Reading a nanobody interface: variants against a URI-domain endonuclease

The target is a putative endonuclease containing a URI domain, from Spongiibacter sp. IMCC21906.

Target sequence: MKIAAIYILYDPSAGGRLYLDATADLQKRLWAHKHAPPNHAIRSLPEHTLVYYEILENMHQALMRKREIKQSGSHTNIRMIKQSNPEWRDLSAEIAKQAGAVHPNPLT

Starting nanobody, the first template: EVQLVESGGGLVQTGDSLRLSCAASGSISIKYTAAWFRQAPGKQRELVARVYPSDETNYADFAKVRFTISRDTAKQTVYLQMSSLRPEDTAVYYCAVYYNIRRYWGQGTQVTVSS

A model of the two together, with the target as the first chain:
């Protein structure tokens, strides 16, 4: 089962920019940010750090959540990261550990 | 190995309050998204409340005023405080935790609200 999420990437190569997006498949999207060729639809961020993510039931909920965060003001991303990941650690390792099978769930 | 164990359900009267608890055991962290769902007989399981890693919360319309989700990461426990209970709140209540990009469910606890 694909894992829908919102996530925030920190890109030190772009002067410390934060990138917020939603996806229907978190693992696939993170791989694409690392490895996408220059002309790909997904922005290439090979030096990024995954600093925040929320797992959601489906893509619709992920899109609604992204919209809610963007409407909450310019400092919301930083507040969310500081509350959940105050050391700004790269969370990619825990995503890689979870690369096992995901069984269907009747909630969606 | 991860287990979620709900407790605090039971038979109560209209207008009563209950606090449900969901204890996580094993190497799980409840610091990520946690939620409560419920399922009444013959109905689909539905979201009651969700808490994000940011500690922001999200509620179903029926729960917004009467229910509060919270968690205590030191005790590895997620709570649902239910107030002003009504017969239509009668259901099995399930805890869910999203850890390591997987969703874990508890066994459920029965809440029955009599008229």
């Amino acid at each position: 089962m694909k894992i829908a999420a919102i996530y925030i990437l920190y890109d030190p190569s772009a002067g410390g920019r934060l990138y917020l997006d939603a996806t229907a498949d978190l693992q696939k999207r993170l791989w694409a940010h690392k490895h996408a060729p220059p002309n790909h639809a997904i922005r290439s961020l090979p030096e990024h750090t995954l600093v925040y993510y929320e797992i959601l039931e489906n893509m619709h909920q992920a899109l609604m959540r992204k919209r809610e965060i963007k409407q909450s003001g310019s400092h919301t991303n930083i507040r969310m990261i500081k509350q959940s990941n105050p050391e700004w650690r790269d969370l990619s390792a825990e995503i890689a550990k979870q690369a096992g099978a995901v069984h269907p769930n009747p909630l969606t | 190995e991860v287990q979620l164990v709900e407790s605090g359900g039971g038979l109560v009267q209209t207008g009563d309050s209950l606090r449900l608890s969901c204890a996580a055991s094993g190497s799980i962290s409840i610091k990520y998204t946690a939620a409560w769902f419920r399922q009444a007989p013959g109905k689909q399981r539905e979201l009651v409340a969700r808490v994000y890693p940011s500690d922001e919360t999200n509620y179903a319309d029926f729960a917004k005023v009467r229910f509060t989700i919270s968690r205590d990461t030191a005790k590895q426990t997620v709570y649902l405080q239910m107030s002003s209970l009504r017969p239509e709140d009668t259901a099995v209540y399930y805890c869910a935790v999203y850890y390591n990009i997987r969703r874990y469910w508890g066994q459920g606890t029965q809440v029955t609200v009599s008229s």

Every structure and every effect on binding described here is computed, not measured. Residue numbers simply count along each sequence.

1. Q: What are E to D at position 56 and N to S at position 58, both in the binder's CDR2, predicted to do to the strength of the complex?
A: Strengthen it, so this variant becomes the template. In the old template, binder E56 forms salt bridges with the target's R65 and R79 but also sits near the target's E54, a like charge. D56 keeps both salt bridges without that clash. The shorter acid may simply fit better here, though the mutations come together and the credit can't be split. Position 58 has no steady target contact before or after. Binder S54 also gains a hydrogen bond to the target's Y52.

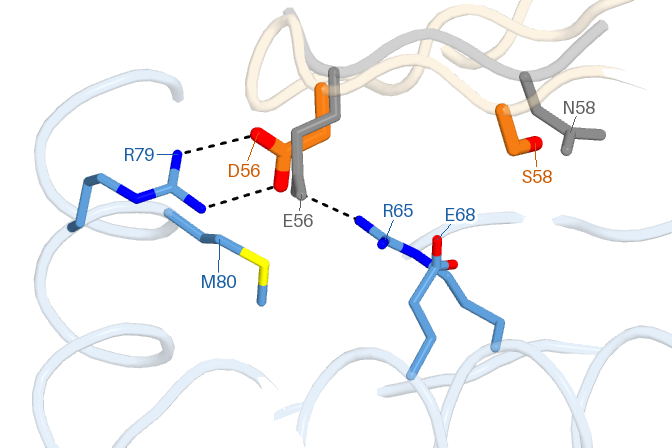
E56D and N58S, with the old side chains gray, the new ones orange and the target's R65, E68, R79 and M80 blue. These views use one predicted model apiece and draw its polar contacts as dashes; the discussion ignores those that don't recur across predictions.

2. Q: Verdict on T to Y at position 33 in CDR1 with Y to G at position 104 in CDR3?
A: Predicted detrimental; the template stays. T33 only grazes the target's E54 and I55, while Y33 makes a hydrogen bond to the target's E57. That gain comes with a loss, because binder I101 no longer packs on the target's I55. The larger tyrosine may disturb its surroundings, but G104 could matter too, even though position 104 has no steady target contact in either form.

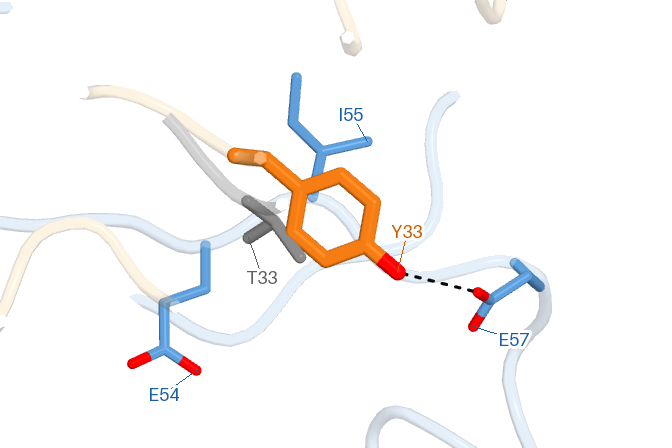
T33Y beside the target's E54, I55 and E57.

3. Q: Are Y to H at position 52, P to L at position 53 and R to S at position 102 harmful or helpful to the complex with the target?
A: Very harmful, by prediction, and the template is kept. The model no longer settles on a way for this variant to bind. In the template, binder Y52 packs on the target's E54 and R65, and its neighbor P53 packs on the target's Y52 and E54. R102, in CDR3, makes only slight contact with the target's M1 and H103. Histidine's smaller ring may cover less of the surface than tyrosine's, but the three mutations can't be separated.

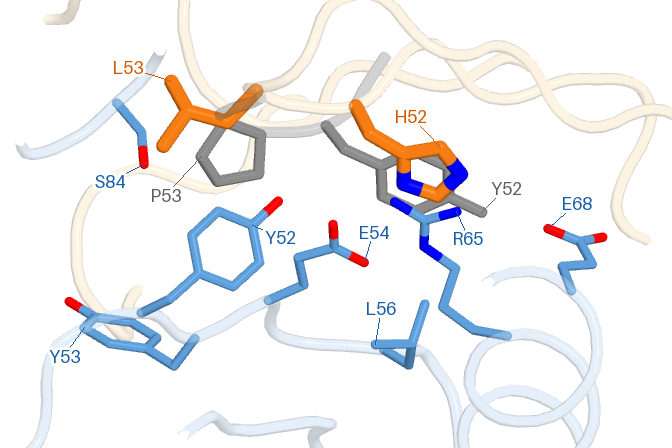
Y52H and P53L near the target's Y52, Y53, E54, L56, R65, E68 and S84.

4. Q: Rate Y to K at position 52: helps, hurts, or neutral?
A: Predicted to hurt badly, so the template stands. This time the mutation is alone, and again no reliable binding pose emerges. The tyrosine it replaces packs on the target's E54 and R65. Lysine has no aromatic ring to lay against them, and its positive charge is a poor match for R65, which probably explains the drop.

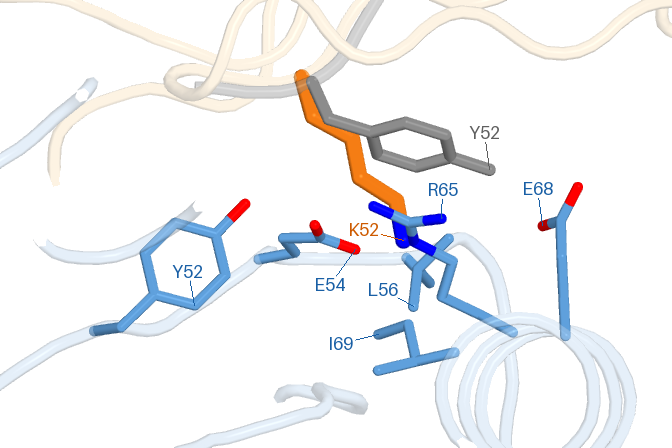
Y52K, laid onto the template's pose, with the target's Y52, E54, L56, R65, E68 and I69.

5. Q: What is S to M at position 54 predicted to do to the strength of the complex?
A: Weaken it severely; the template is unchanged. S54, in CDR2, hydrogen-bonds to the target's Y52 through its backbone and its side chain, and packs on the target's Y52 and M80. With methionine, the predicted binding pose falls apart. Methionine is bulkier and can't replace the hydroxyl's hydrogen bond, so this tight spot seems to need something small and polar.

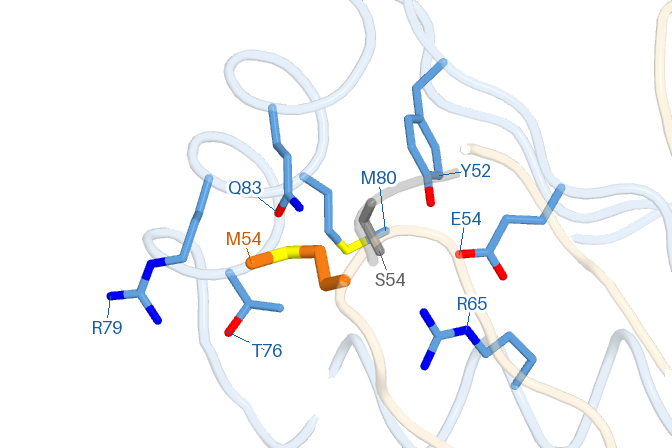
S54M with the target's Y52, E54, R65, T76, R79, M80 and Q83.

6. Q: Verdict on N to P at position 100, I to L at position 101 and R to P at position 103, all in CDR3?
A: Predicted beneficial, and this variant is the new template. Position 100 packs on the target's Q98 in both forms. At 101, isoleucine packs on the target's Q27, I55 and I95; leucine keeps these and adds I3, Y53 and Q98. R103 makes only slight contact with the target's E57 and N105, and P103 has no steady contact. Wider greasy contact from L101 is a plausible reason, but the prolines may contribute as well.

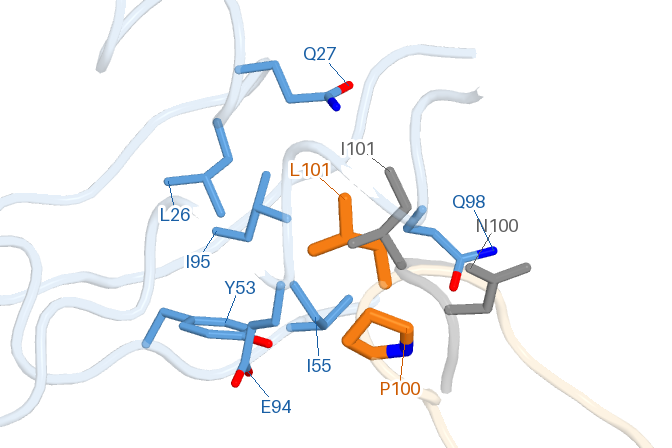
I101L and N100P with the target's L26, Q27, Y53, I55, E94, I95 and Q98.

7. Q: Are P to T at position 53 and D to G at position 55 harmful or helpful to the complex with the target?
A: Harmful, according to the prediction, so the template remains. T53 still packs on the target's Y52, as P53 does. D55, by contrast, hydrogen-bonds to and packs on the target's Q83, and glycine, with no side chain, loses both. Binder Y32's packing on the target's E94 and S54's side-chain hydrogen bond to the target's Y52 also go. The lost aspartate is the clearer suspect, though not an isolated one.

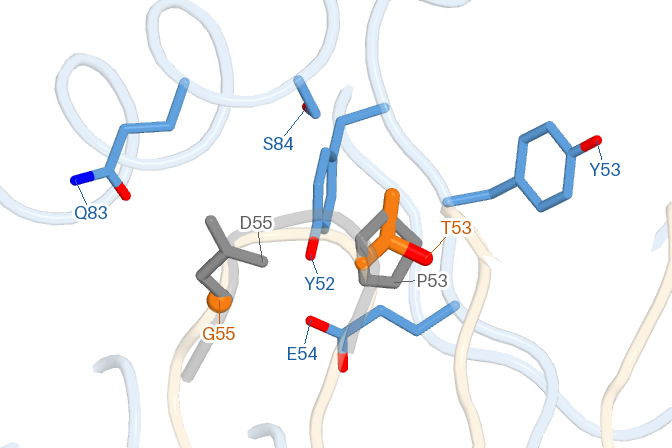
P53T and D55G near the target's Y52, Y53, E54, Q83 and S84.

8. Q: Rate Y to L at position 98: helps, hurts, or neutral?
A: Predicted to hurt; the template holds. Y98, in CDR3, packs on the target's I55 and hydrogen-bonds to its E57. L98 packs on I55, L56 and E57, but a leucine side chain can't hydrogen-bond, which may be the cost. Elsewhere, binder K31 gains a salt bridge with the target's E94 and T33 a hydrogen bond to the backbone of I55, while Y32 loses its contacts with E94 and D55 its packing on Q83.

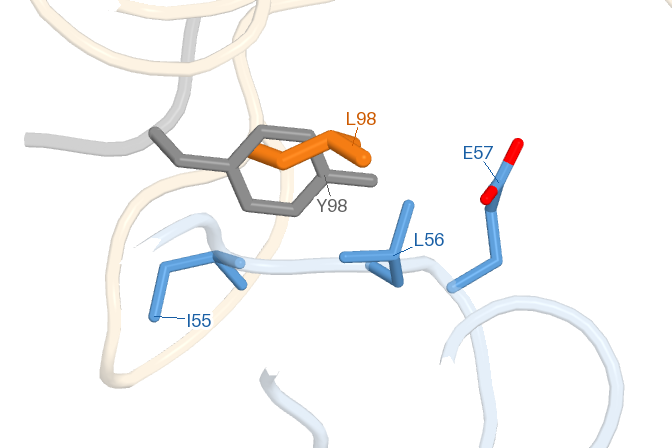
Y98L with the target's I55, L56 and E57.

9. Q: What is R to P at position 102 predicted to do to the strength of the complex?
A: Weaken it, and the template is retained. R102 only brushes the target's Q98, whereas P102 packs on the target's H103 and bonds to it through its backbone. Despite that local gain, binder Y32 stops packing on E94, D55 on Q83 and L101 on Y53. Proline's rigidity may shift the loop, but the contacts don't settle the matter: T33 also gains a hydrogen bond to the backbone of I55.

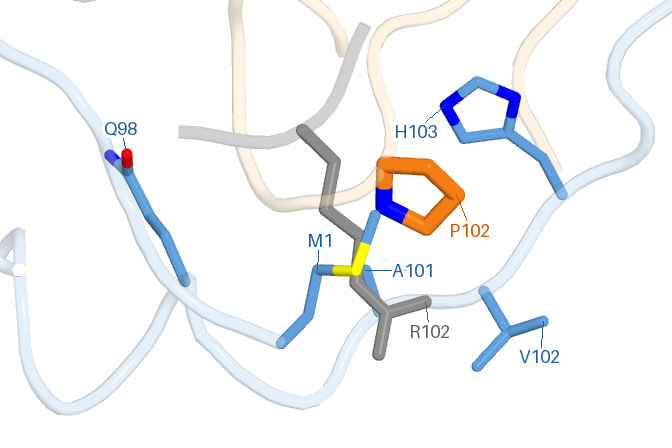
R102P with the target's M1, Q98, A101, V102 and H103.

10. Q: Verdict on T to A at position 33, Y to V at position 52 and L to V at position 101?
A: Strongly detrimental, by prediction; the template does not change. No dependable pose is found. Binder T33 touches the target only lightly, but Y52 packs on E54 and R65, and L101 on I3, Q27, Y53, I55, I95 and Q98. Valine is smaller than either residue it replaces, so lost packing is a reasonable inference, with no way to say which position matters most.

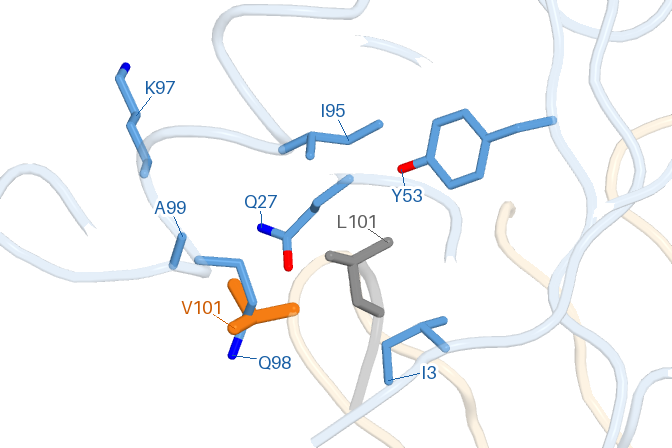
L101V, laid onto the template's pose, with the target's I3, Q27, Y53, I95, K97, Q98 and A99.

11. Q: Are Y to K at position 52 and S to N at position 54 harmful or helpful to the complex with the target?
A: Very harmful, the model predicts, so the template stays in place. The binding pose is lost once more. Y52K gave the same result alone, so it could account for this one, and N54 can't be judged separately. Asparagine is polar like serine, but larger, where S54 sits close against the target's Y52 and M80.

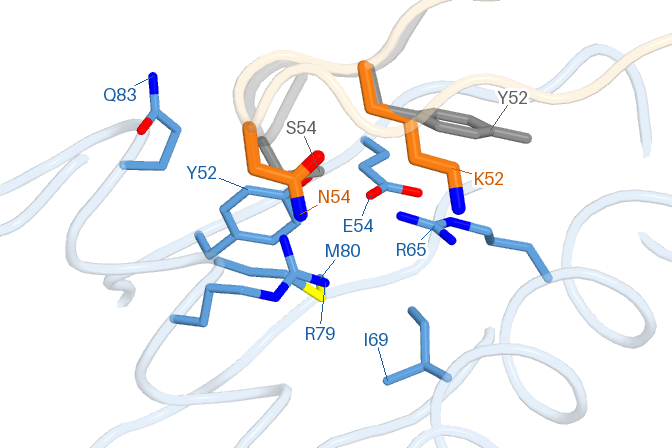
S54N and Y52K, laid onto the template's pose, with the target's Y52, E54, R65, I69, R79, M80 and Q83.

12. Q: Rate P to H at position 53 with R to G at position 102: helps, hurts, or neutral?
A: Predicted to hurt badly; the template survives. Yet H53 packs on the target's Y52 and S84 and hydrogen-bonds to the backbone of Y53, more than P53 manages. G102 makes only slight contact with the target's M1. The losses lie elsewhere: binder Y32 lets go of E94, and S54 loses its side-chain hydrogen bond to the target's Y52. The contacts don't fully explain so large a drop.

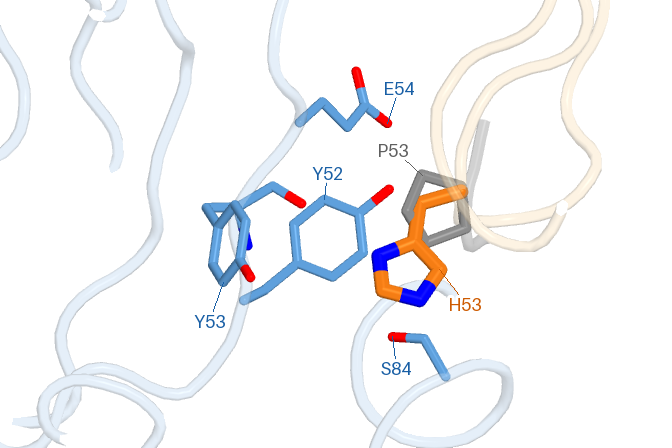
P53H with the target's Y52, Y53, E54 and S84.

13. Q: What are Y to K at position 52, S to Y at position 54 and L to F at position 101 predicted to do to the strength of the complex?
A: Weaken it drastically, leaving the template as it was. The model finds no trustworthy pose. Y52K is again enough to explain this by itself. Tyrosine is also far bulkier than the serine it replaces at 54, but neither that mutation nor L101F gets a fair test here.

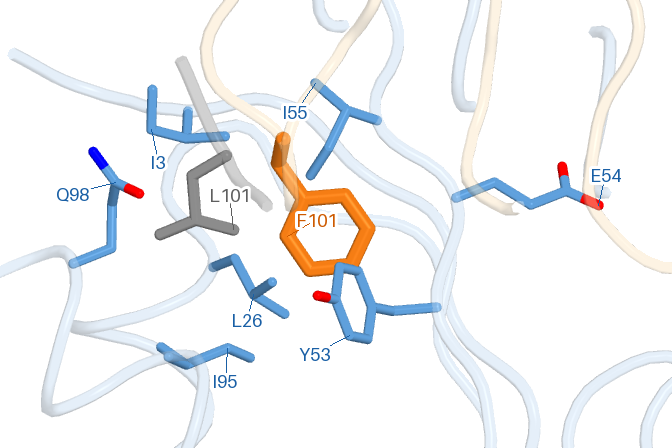
L101F, laid onto the template's pose, with the target's I3, L26, Y53, E54, I55, I95 and Q98.

14. Q: Verdict on D to S at position 56?
A: Severely detrimental, as predicted, and the template is kept. D56 forms salt bridges with the target's R65 and R79; S56 has no charge and merely grazes R65. Binder R102 gains packing on the target's H103, which evidently doesn't compensate. As a lone mutation, this ties the drop to position 56, most likely to the missing negative charge.

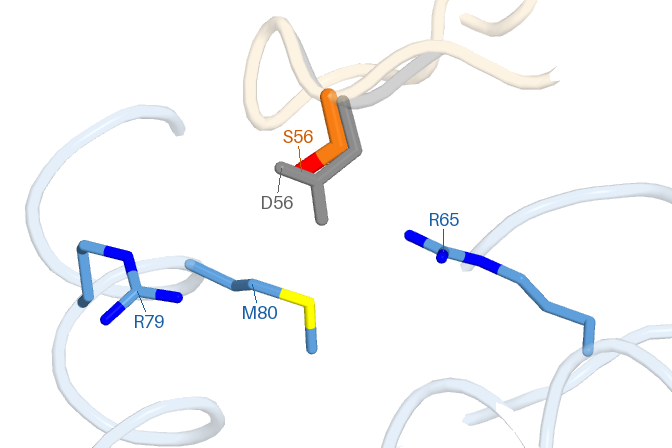
D56S with the target's R65, R79 and M80.

15. Q: Are D to E at position 55, Y to E at position 98 and L to Y at position 101 harmful or helpful to the complex with the target?
A: Very harmful, by prediction; the template is unaltered. The predicted pose dissolves. In the template, Y98 hydrogen-bonds to the target's E57, so a glutamate there would put two negative charges close together. That repulsion is a likely contributor, but D55's contact with Q83 and L101's broad packing are changed at the same time.

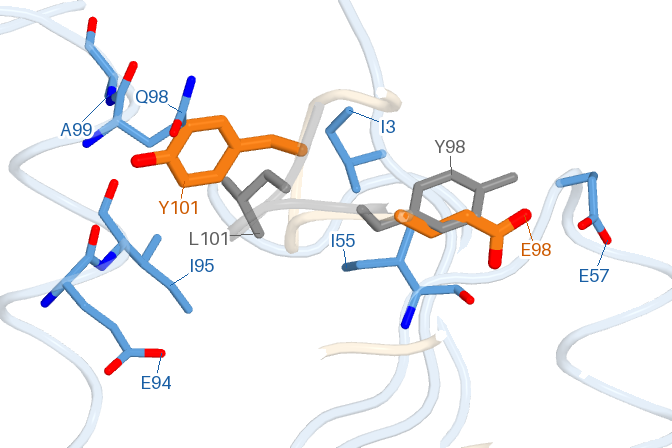
L101Y and Y98E, laid onto the template's pose, with the target's I3, I55, E57, E94, I95, Q98 and A99.

16. Q: Rate P to Y at position 53 with D to Q at position 56: helps, hurts, or neutral?
A: Predicted to hurt badly, so the template carries on. No convincing pose remains. Glutamine is polar but uncharged, so it can't form D56's salt bridges with the target's R65 and R79, in line with the result for S56. What Y53 adds to the damage can't be told.

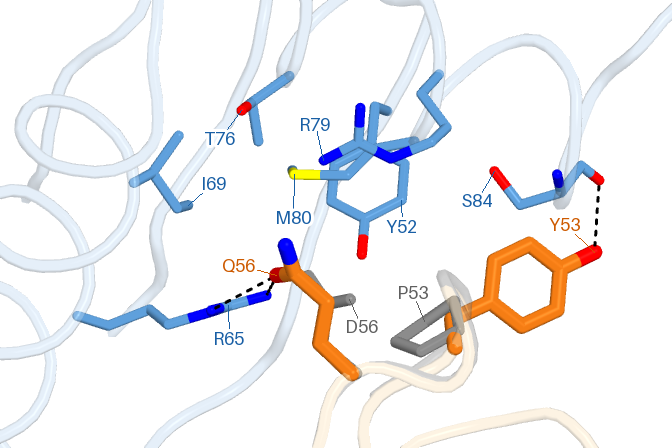
D56Q and P53Y with the target's Y52, R65, I69, T76, R79, M80 and S84.

17. Q: What is Y to S at position 99 predicted to do to the strength of the complex?
A: Strengthen it greatly; this variant becomes the template. Y99, in CDR3, has no steady target contact, and S99 only skims the target's I55. Around it, binder K31 gains a salt bridge with E94, T33 a hydrogen bond to the backbone of I55, and Y98 packing on L56, while Y32 loses its contacts with E94 and D55 its packing on Q83. The K31 and T33 gains also appear with Y98L, which is predicted weaker, so they can't be the whole story. Shedding a bulky, idle ring may let the loop settle better.

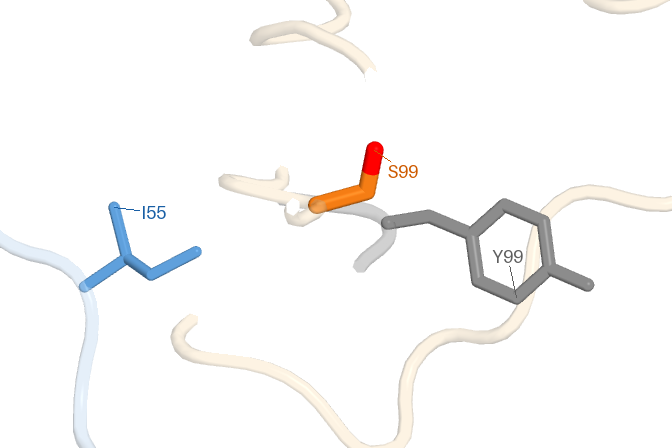
Y99S with the target's I55.

The best design overall is this Y99S variant, predicted to bind far more strongly than the starting nanobody. It carries E56D, N58S, Y99S, N100P, I101L and R103P.

Final sequence: EVQLVESGGGLVQTGDSLRLSCAASGSISIKYTAAWFRQAPGKQRELVARVYPSDDTSYADFAKVRFTISRDTAKQTVYLQMSSLRPEDTAVYYCAVYSPLRPYWGQGTQVTVSS

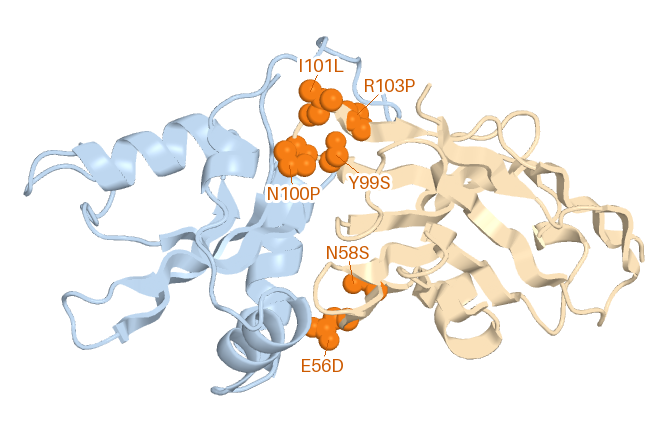
The whole final complex, target pale blue and binder pale orange, with the side chains that differ from the start as orange spheres.

What this target wants from a binder

The predictions favor a CDR2 that matches the target's mix of charge and polarity. Position 56 needs a negative charge facing the target's R65 and R79: serine alone fails badly, and glutamine fails in company. Aspartate looks better than glutamate, though it arrived with N58S. Position 52 favors tyrosine against E54 and R65; lysine fails alone, and histidine and valine fail in combinations. Position 54 favors small, polar serine beside the target's Y52 and M80, and methionine is a clear mistake by prediction. D55 suits Q83, and P53 suits Y52 and E54, but neither was tested alone. R50, which pairs with the target's E57, was never changed.

In CDR3, position 98 favors tyrosine, which can both pack on I55 and hydrogen-bond to E57. Leucine there is weaker, and an added acid looks risky. Leucine at 101 and prolines at 100 and 103 work as a set. Position 99 favors a small serine over an idle tyrosine, and R102 is better not made proline, though its contacts don't show why.

Above all, the predictions warn against losing the charge at 56, the ring at 52 or the small side chain at 54. They also show that new contacts at a mutated position don't guarantee a stronger complex.